A binder for the disintegrin domain of mouse ADAMTS15 faces a mixed surface: a loop bearing aromatic and polar side chains lies beside a strand with backbone groups open to hydrogen bonding. Covering both means replacing water with suitable partners.

Target sequence: SKPITLPEDLPGTSYSLSQQCELAFGVGSKPCPYMQYCTKLWCTGKAKGQMVCQTRHFPWADGTSCGEGKFCLKGACVERHNPNKYRV

Starting antibody Fv: VH: QVQLVQSGAEVKKPGASVKVSCKASGYTFTDSYIHWVRQAPGQGLEWMGYIDAKNGFLNYHQNFKDRVTMTRDTSISTAYMELSRLRSDDTAVYYCARGDTKKIPEGTFDPWGQGTTVTVSS VL: DIVMSQSPSSLSASVGDRVTITCKSSQSLYDPQKGKNLLAWYQQKPGKSPKLLIYWADKLESGVPDRFSGSGSGTDFTLTISSLQPEDFATYYCQQNLIPFTFGQGTKLEIK

Co-folded model of the target and the binder:
Amino acid sequence: SKPITLPEDLPGTSYSLSQQCELAFGVGSKPCPYMQYCTKLWCTGKAKGQMVCQTRHFPWADGTSCGEGKFCLKGACVERHNPNKYRV
Amino acid sequence: QVQLVQSGAEVKKPGASVKVSCKASGYTFTDSYIHWVRQAPGQGLEWMGYIDAKNGFLNYHQNFKDRVTMTRDTSISTAYMELSRLRSDDTAVYYCARGDTKKIPEGTFDPWGQGTTVTVSS
Amino acid sequence: DIVMSQSPSSLSASVGDRVTITCKSSQSLYDPQKGKNLLAWYQQKPGKSPKLLIYWADKLESGVPDRFSGSGSGTDFTLTISSLQPEDFATYYCQQNLIPFTFGQGTKLEIK
């Protein structure tokens, strides 16, 4: 059998940004507009009765797509086939 | 023409609050976000937050989230920014600016209001 | 937060000069899904509000003279005025278009 390689083993390949928001803030939470790719997950919620954009200050899940041939790793958008990029 | 017209200058003491209005005309107000940006004397520009004019959705910069309240009244195409517990370093010109319509690329601001000078002094 | 650094902080120039202002971001501003760099340039004259000049790093806003141009990609961006006119003496700001929105500290362009 062939070994499973990045990014297929990473949670971001299985959980959309909406699902990541729901895990962080509850059912119905959705990704906010204007986010940087990968660095910090911002999601909708309520504060003081108002609909707001909020974060728990953690990055998008590793493996989340950030463009053709690219995925998030430790808060950075990296190319799939360049292992030296995973070290920076 | 598309215009944002702000309320007049304010002089406040430390600890007070100020509420600045921003009336839009010349476009469909509910198609936009209204951003608030301030500029201290001789300084650069500091983004404070935005409100979605359609549904009231907010994003406050973390530095202001405990002191700022942004609202809007769609019936008069007007957005408001209220800053509480004012300090002398809140002295600045406060601008509103339009974002995110069909004609404005996402995340840019055009036009800006004329600015409202808020002076905080004892 | 994405830090935006402009250079120079000020410069003096004569009418007719070619002027170049640079802006560096602490992180890439390239959006691979849009195929655009999320950077804008604004002009601010004394006592006036900012005016949008350039969006997506290199697109000229309607009504802005074509002596203004923008270039760059990723983290390094440039605003160029090809032949300076008297009305171009102002302060120029770059702005990155992601939350939290941040601006460069400004470049004051003065008459020599």

All structures and binding effects here are computed, not measured. Numbering runs sequentially along each chain, following no antibody scheme.

The first mutant pairs heavy-chain D100T with light-chain D31K, replacing aspartates that hydrogen-bond to target Y34 and Y37, respectively. The pair is expected to weaken binding relative to the start. No reliable pose emerges, so blaming lost hydrogen bonds is conjecture.

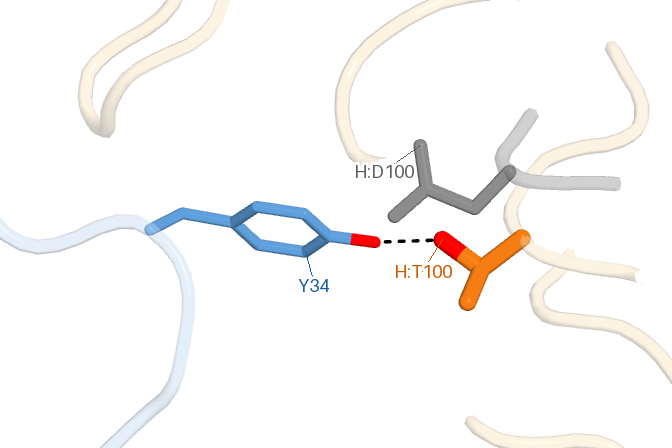
Heavy-chain D100T beside target Y34, with the old side chain gray, the new one orange and the target blue. Dashes in these pictures mark polar contacts in a single prediction; only those that persist from model to model count as bonds in the text.

Light-chain L98F replaces a CDR-L3 leucine resting against target Y34 and Q36. In this binder it is a large predicted improvement and becomes the running best. The phenylalanine contacts target M35 and Q36, and light-chain S28 gains a backbone hydrogen bond to Q36. A broad ring probably covers this loop better.

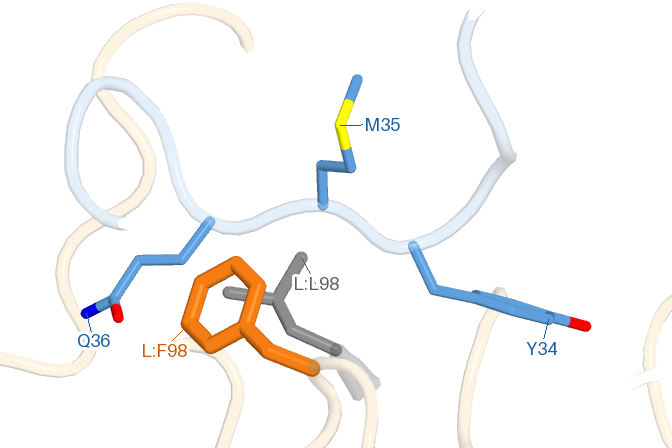
Light-chain L98F with target Y34, M35 and Q36.

Light-chain N97F alters the neighboring asparagine, which grazes target Y34. With this substitution, the modelled complex weakens. The ring hardly reaches Y34 either, and light-chain I99 loses contact with target W42, suggesting that the bulk disturbs CDR-L3.

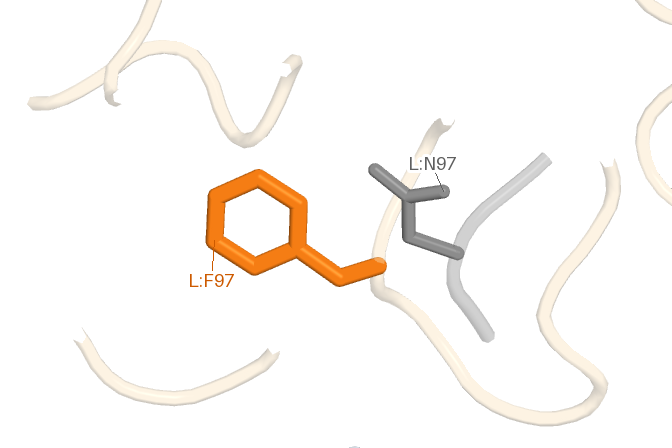
Light-chain N97F, with no target residue close enough to draw.

Heavy-chain Y50G removes a CDR-H2 ring lying against target Y34. Predicted affinity falls far below that of the running best. Glycine makes no lasting contact, probably leaving one side of Y34 uncovered.

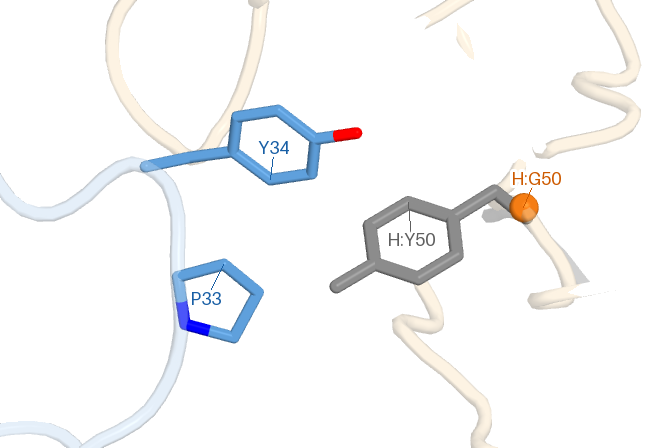
Heavy-chain Y50G with target P33 and Y34.

Heavy-chain Y50V and light-chain F98T replace one ring touching target Y34 and another touching M35 and Q36. The predicted outcome is a loss of affinity. Valine falls short of Y34, while threonine keeps both neighbors and hydrogen-bonds to Q36. That bond apparently cannot repay the lost aromatic surface.

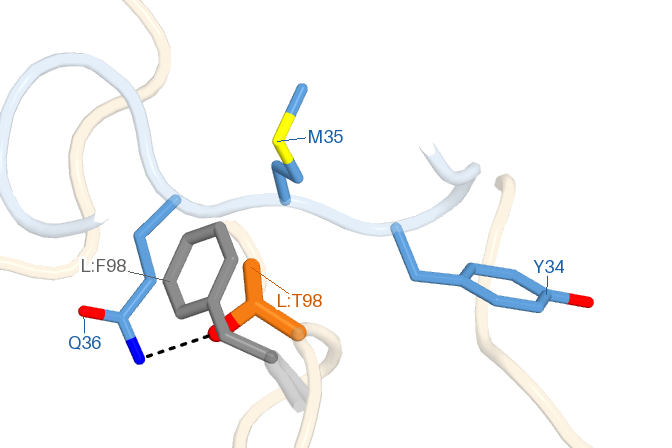
Light-chain F98T with target Y34, M35 and Q36.

Heavy-chain F57V trims a CDR-H2 ring spanning target P33, T44 and M51 through C53, while heavy-chain G99A fills out a CDR-H3 position with no stable contact. In predicted binding, this mutant is improved, and both substitutions carry forward. Valine touches only M51, and alanine brushes target Y34. Relief of crowding or a stiffer CDR-H3 could be responsible.

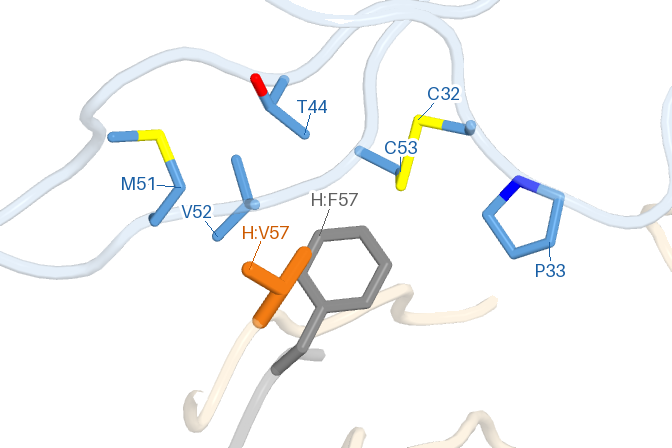
Heavy-chain F57V with target P33, T44 and M51 through C53.

Heavy-chain V57F and light-chain F98L restore starting residues, replacing the valine on target M51 and the ring on M35 and Q36. Together they are expected to weaken binding greatly. The restored phenylalanine adds target T44, but leucine holds only Q36, and light-chain I99 also leaves M35. Poorer loop coverage probably contributes.

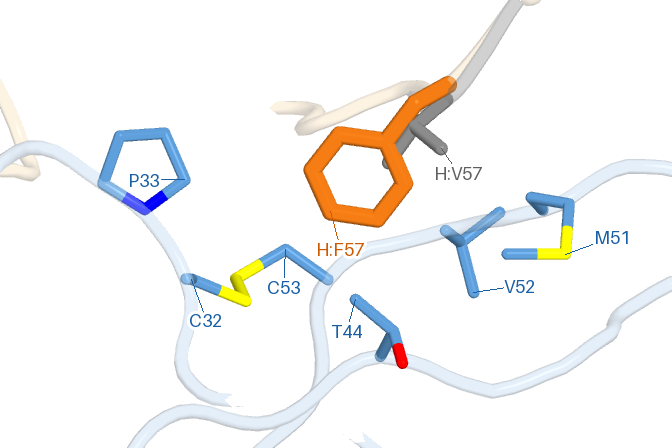
Heavy-chain V57F with target T44 and M51 through C53.

Heavy-chain Y50V and L58Y change the ring against target Y34 and a leucine against target Q50 and V52. Introduced together, they are a major predicted setback. Tyrosine keeps the leucine's backbone hydrogen bonds to target M51 and C53, but valine loses Y34, a plausible cost.

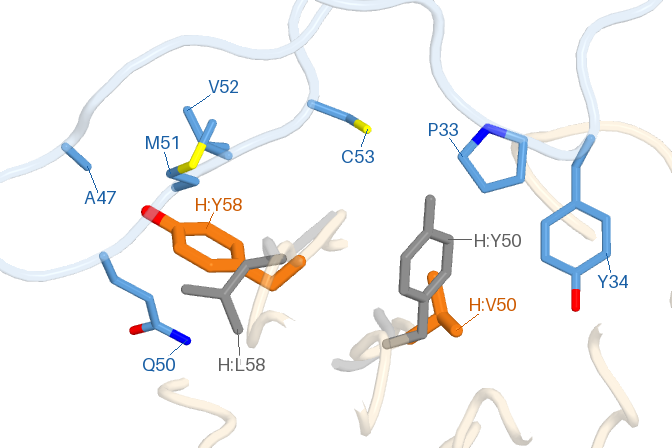
Heavy-chain L58Y and Y50V with target Y34 and Q50 through C53.

Heavy-chain N59T exchanges a CDR-H2 residue touching target C53. The modelled complex stays about as stable, and the running best is retained. Threonine also touches C53, so either small polar side chain seems adequate.

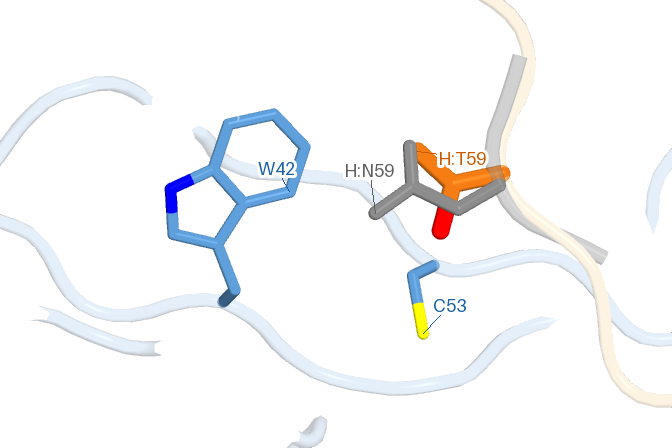
Heavy-chain N59T with target W42 and C53.

Heavy-chain L58S replaces the leucine on target Q50 and V52, and light-chain F101V shrinks a CDR-L3 ring on target Y34. Against the running best, computed affinity decreases. Serine hydrogen-bonds to Q50, but both the valine and heavy-chain Y50 miss Y34, suggesting a loosened aromatic pocket.

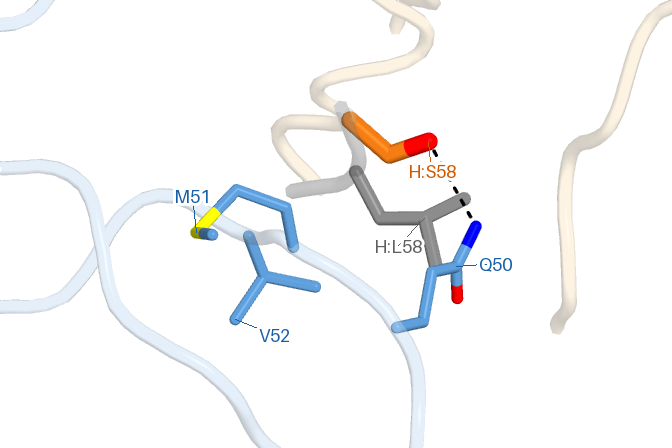
Heavy-chain L58S with target Q50, M51 and V52.

Heavy-chain V57F and E106Q alter the valine on target M51 and a CDR-H3 glutamate on target Y34. The prediction is a large loss of affinity. Phenylalanine reaches more of the target and glutamine retains Y34, so the contacts leave this result unexplained.

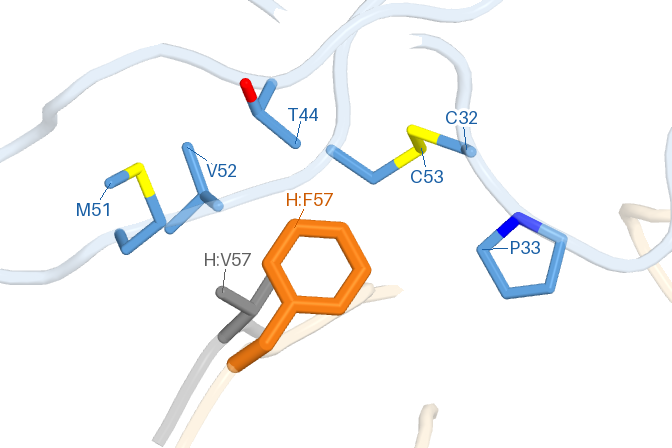
Heavy-chain V57F with target C32, T44 and M51 through C53.

Heavy-chain L58A shortens the leucine on target Q50 and V52, while light-chain L38R replaces a CDR-L1 residue with no persistent contact. Modelled binding is improved, making this mutant the running best. Alanine preserves the backbone bonds, arginine skims target Y34, and heavy-chain H35 gains packing and a hydrogen bond with Y34. Better seating of that tyrosine may explain the gain, though neither substitution is isolated.

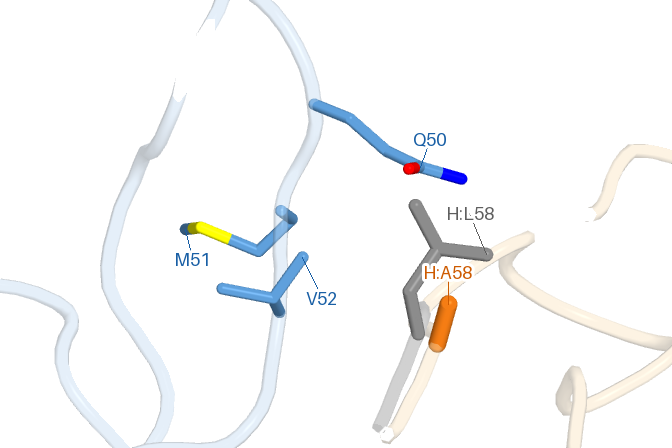
Heavy-chain L58A with target Q50, M51 and V52.

Heavy-chain V57A and A99K change the valine now on target M51 and V52 and the alanine grazing target Y34. They are expected to weaken binding. The new alanine loses V52, and lysine lies against Y34 while heavy-chain H35 loses its hold there, perhaps displaced by the longer side chain.

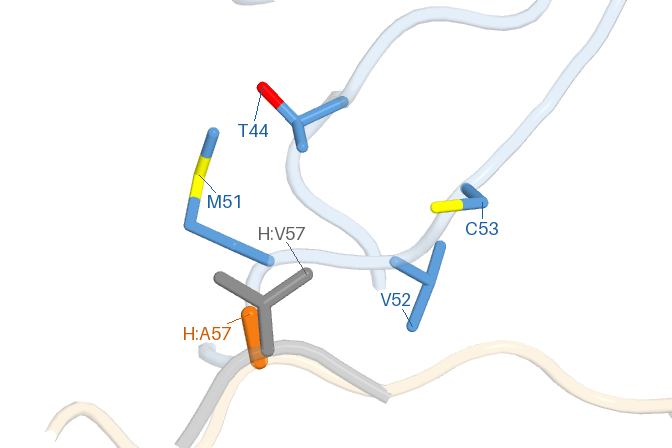
Heavy-chain V57A with target T44 and M51 through C53.

Heavy-chain A58F enlarges a residue bound to target M51 and C53 through its backbone, and light-chain F98S removes the ring on target M35 and Q36. For this binder, they are a severe predicted setback. Phenylalanine adds strand contacts, but serine scarcely reaches the loop, which probably costs more than those contacts provide.

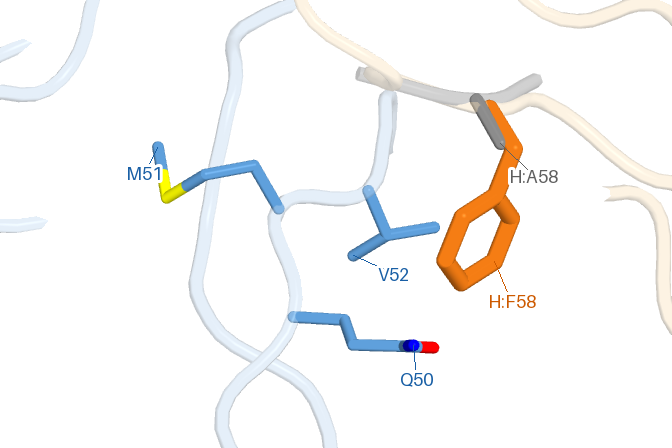
Heavy-chain A58F with target Q50, M51 and V52.

Heavy-chain Y50V and A58N replace the ring on target Y34 and the strand-pairing alanine. Owing to the pair, the computed complex weakens. Asparagine keeps the backbone bonds, whereas valine only brushes Y34, again pointing to lost aromatic packing.

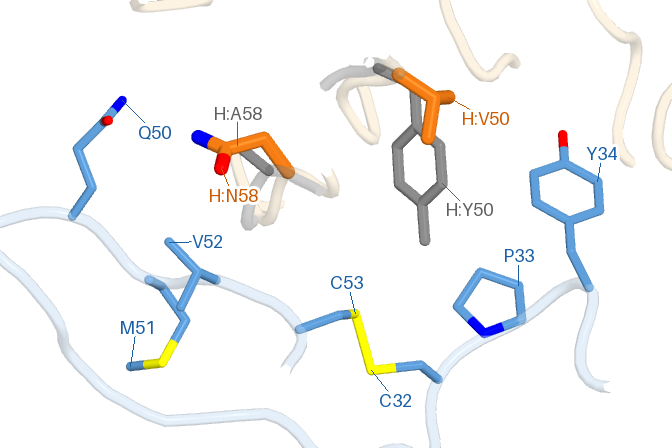
Heavy-chain A58N and Y50V with target Y34 and Q50 through C53.

Heavy-chain V57F and light-chain R38L replace the valine on target M51 and V52 and the arginine near target Y34. Predicted affinity drops sharply from the running best. Phenylalanine trades V52 for target T44, and leucine has no regular target partner. The ring may fit poorly beside the strand, though arginine's removal could also matter.

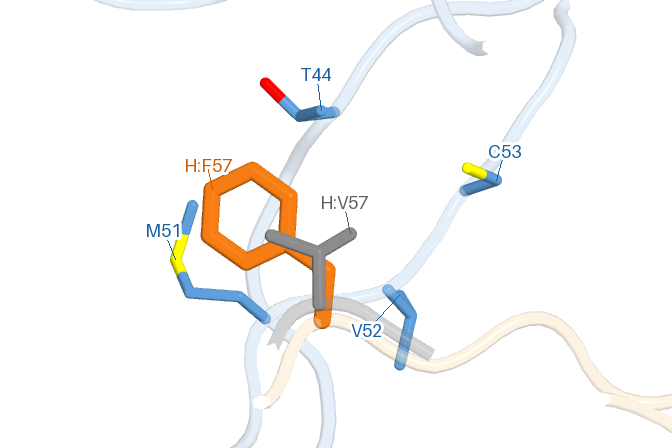
Heavy-chain V57F with target T44 and M51 through C53.

Light-chain R38L and F98L remove the arginine skimming target Y34 and the ring on M35 and Q36. The predicted outcome is reduced affinity. Light-chain L98 keeps both neighbors, but L38 misses Y34, and heavy-chain H35 loses its hydrogen bond there. The loop may be held less snugly.

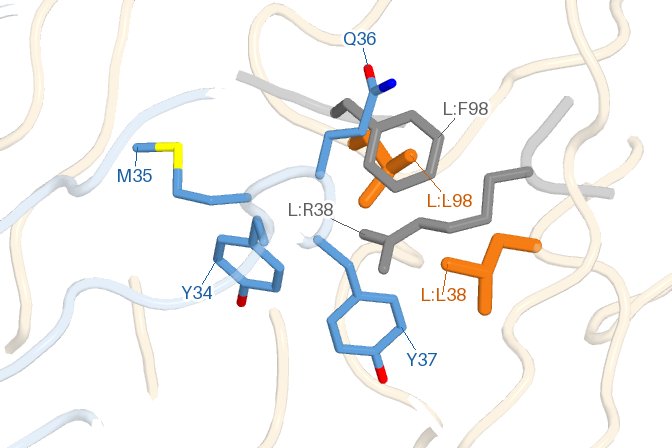
Light-chain F98L and R38L with target Y34 through Y37.

Heavy-chain A58F and light-chain S28K change the strand-pairing alanine and a CDR-L1 serine lightly touching target Q36. In computed binding, the mutant is impaired. Lysine finds no steady partner, and although phenylalanine contacts target Q50 and V52, heavy-chain Y60 and M70 lose their hydrogen bonds to Q50. The ring may disrupt that polar network.

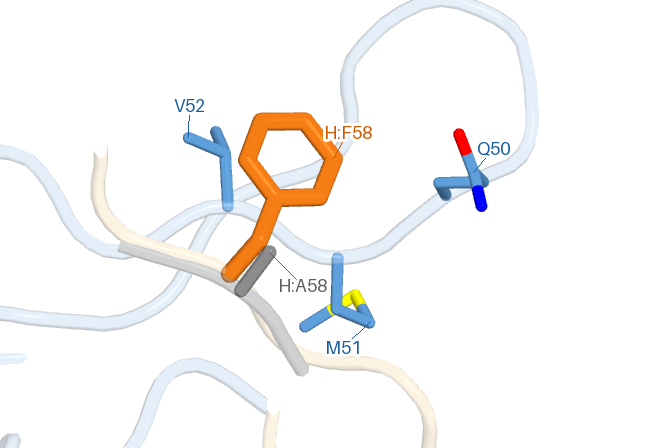
Heavy-chain A58F beside target Q50, M51 and V52.

The overall best combines heavy-chain F57V, L58A and G99A with light-chain L38R and L98F. It is predicted to bind far better than the start, with a confidently modelled interface.

Final sequence: VH: QVQLVQSGAEVKKPGASVKVSCKASGYTFTDSYIHWVRQAPGQGLEWMGYIDAKNGVANYHQNFKDRVTMTRDTSISTAYMELSRLRSDDTAVYYCARADTKKIPEGTFDPWGQGTTVTVSS VL: DIVMSQSPSSLSASVGDRVTITCKSSQSLYDPQKGKNRLAWYQQKPGKSPKLLIYWADKLESGVPDRFSGSGSGTDFTLTISSLQPEDFATYYCQQNFIPFTFGQGTKLEIK

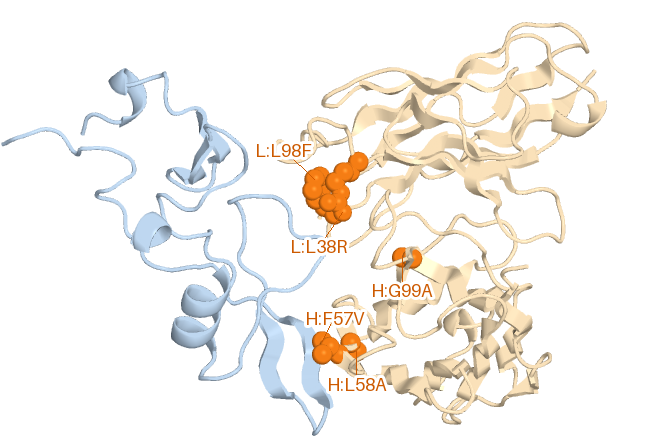
The whole final complex, with the target pale blue, the binder pale orange and side chains differing from the start as orange spheres.

The predictions favor an aromatic enclosure for target Y34, built from heavy-chain Y33 and Y50 and light-chain F101, with hydrogen bonds from heavy-chain H35 and the backbone of light-chain I99. Target M35 and Q36 prefer the ring of light-chain F98. Single substitutions support heavy-chain Y50 and light-chain F98 most directly.

Along the target strand, the predictions favor backbone pairing with compact heavy-chain side chains: valine at 57, alanine at 58, and asparagine or threonine at 59. The choices at 57 and 58, like heavy-chain A99 and light-chain R38, rest on paired substitutions and are less certain. The modelled results argue against shrinking the rings around the target loop, and against placing aromatic bulk at heavy-chain 57 or 58 or light-chain 97, even where it adds contacts.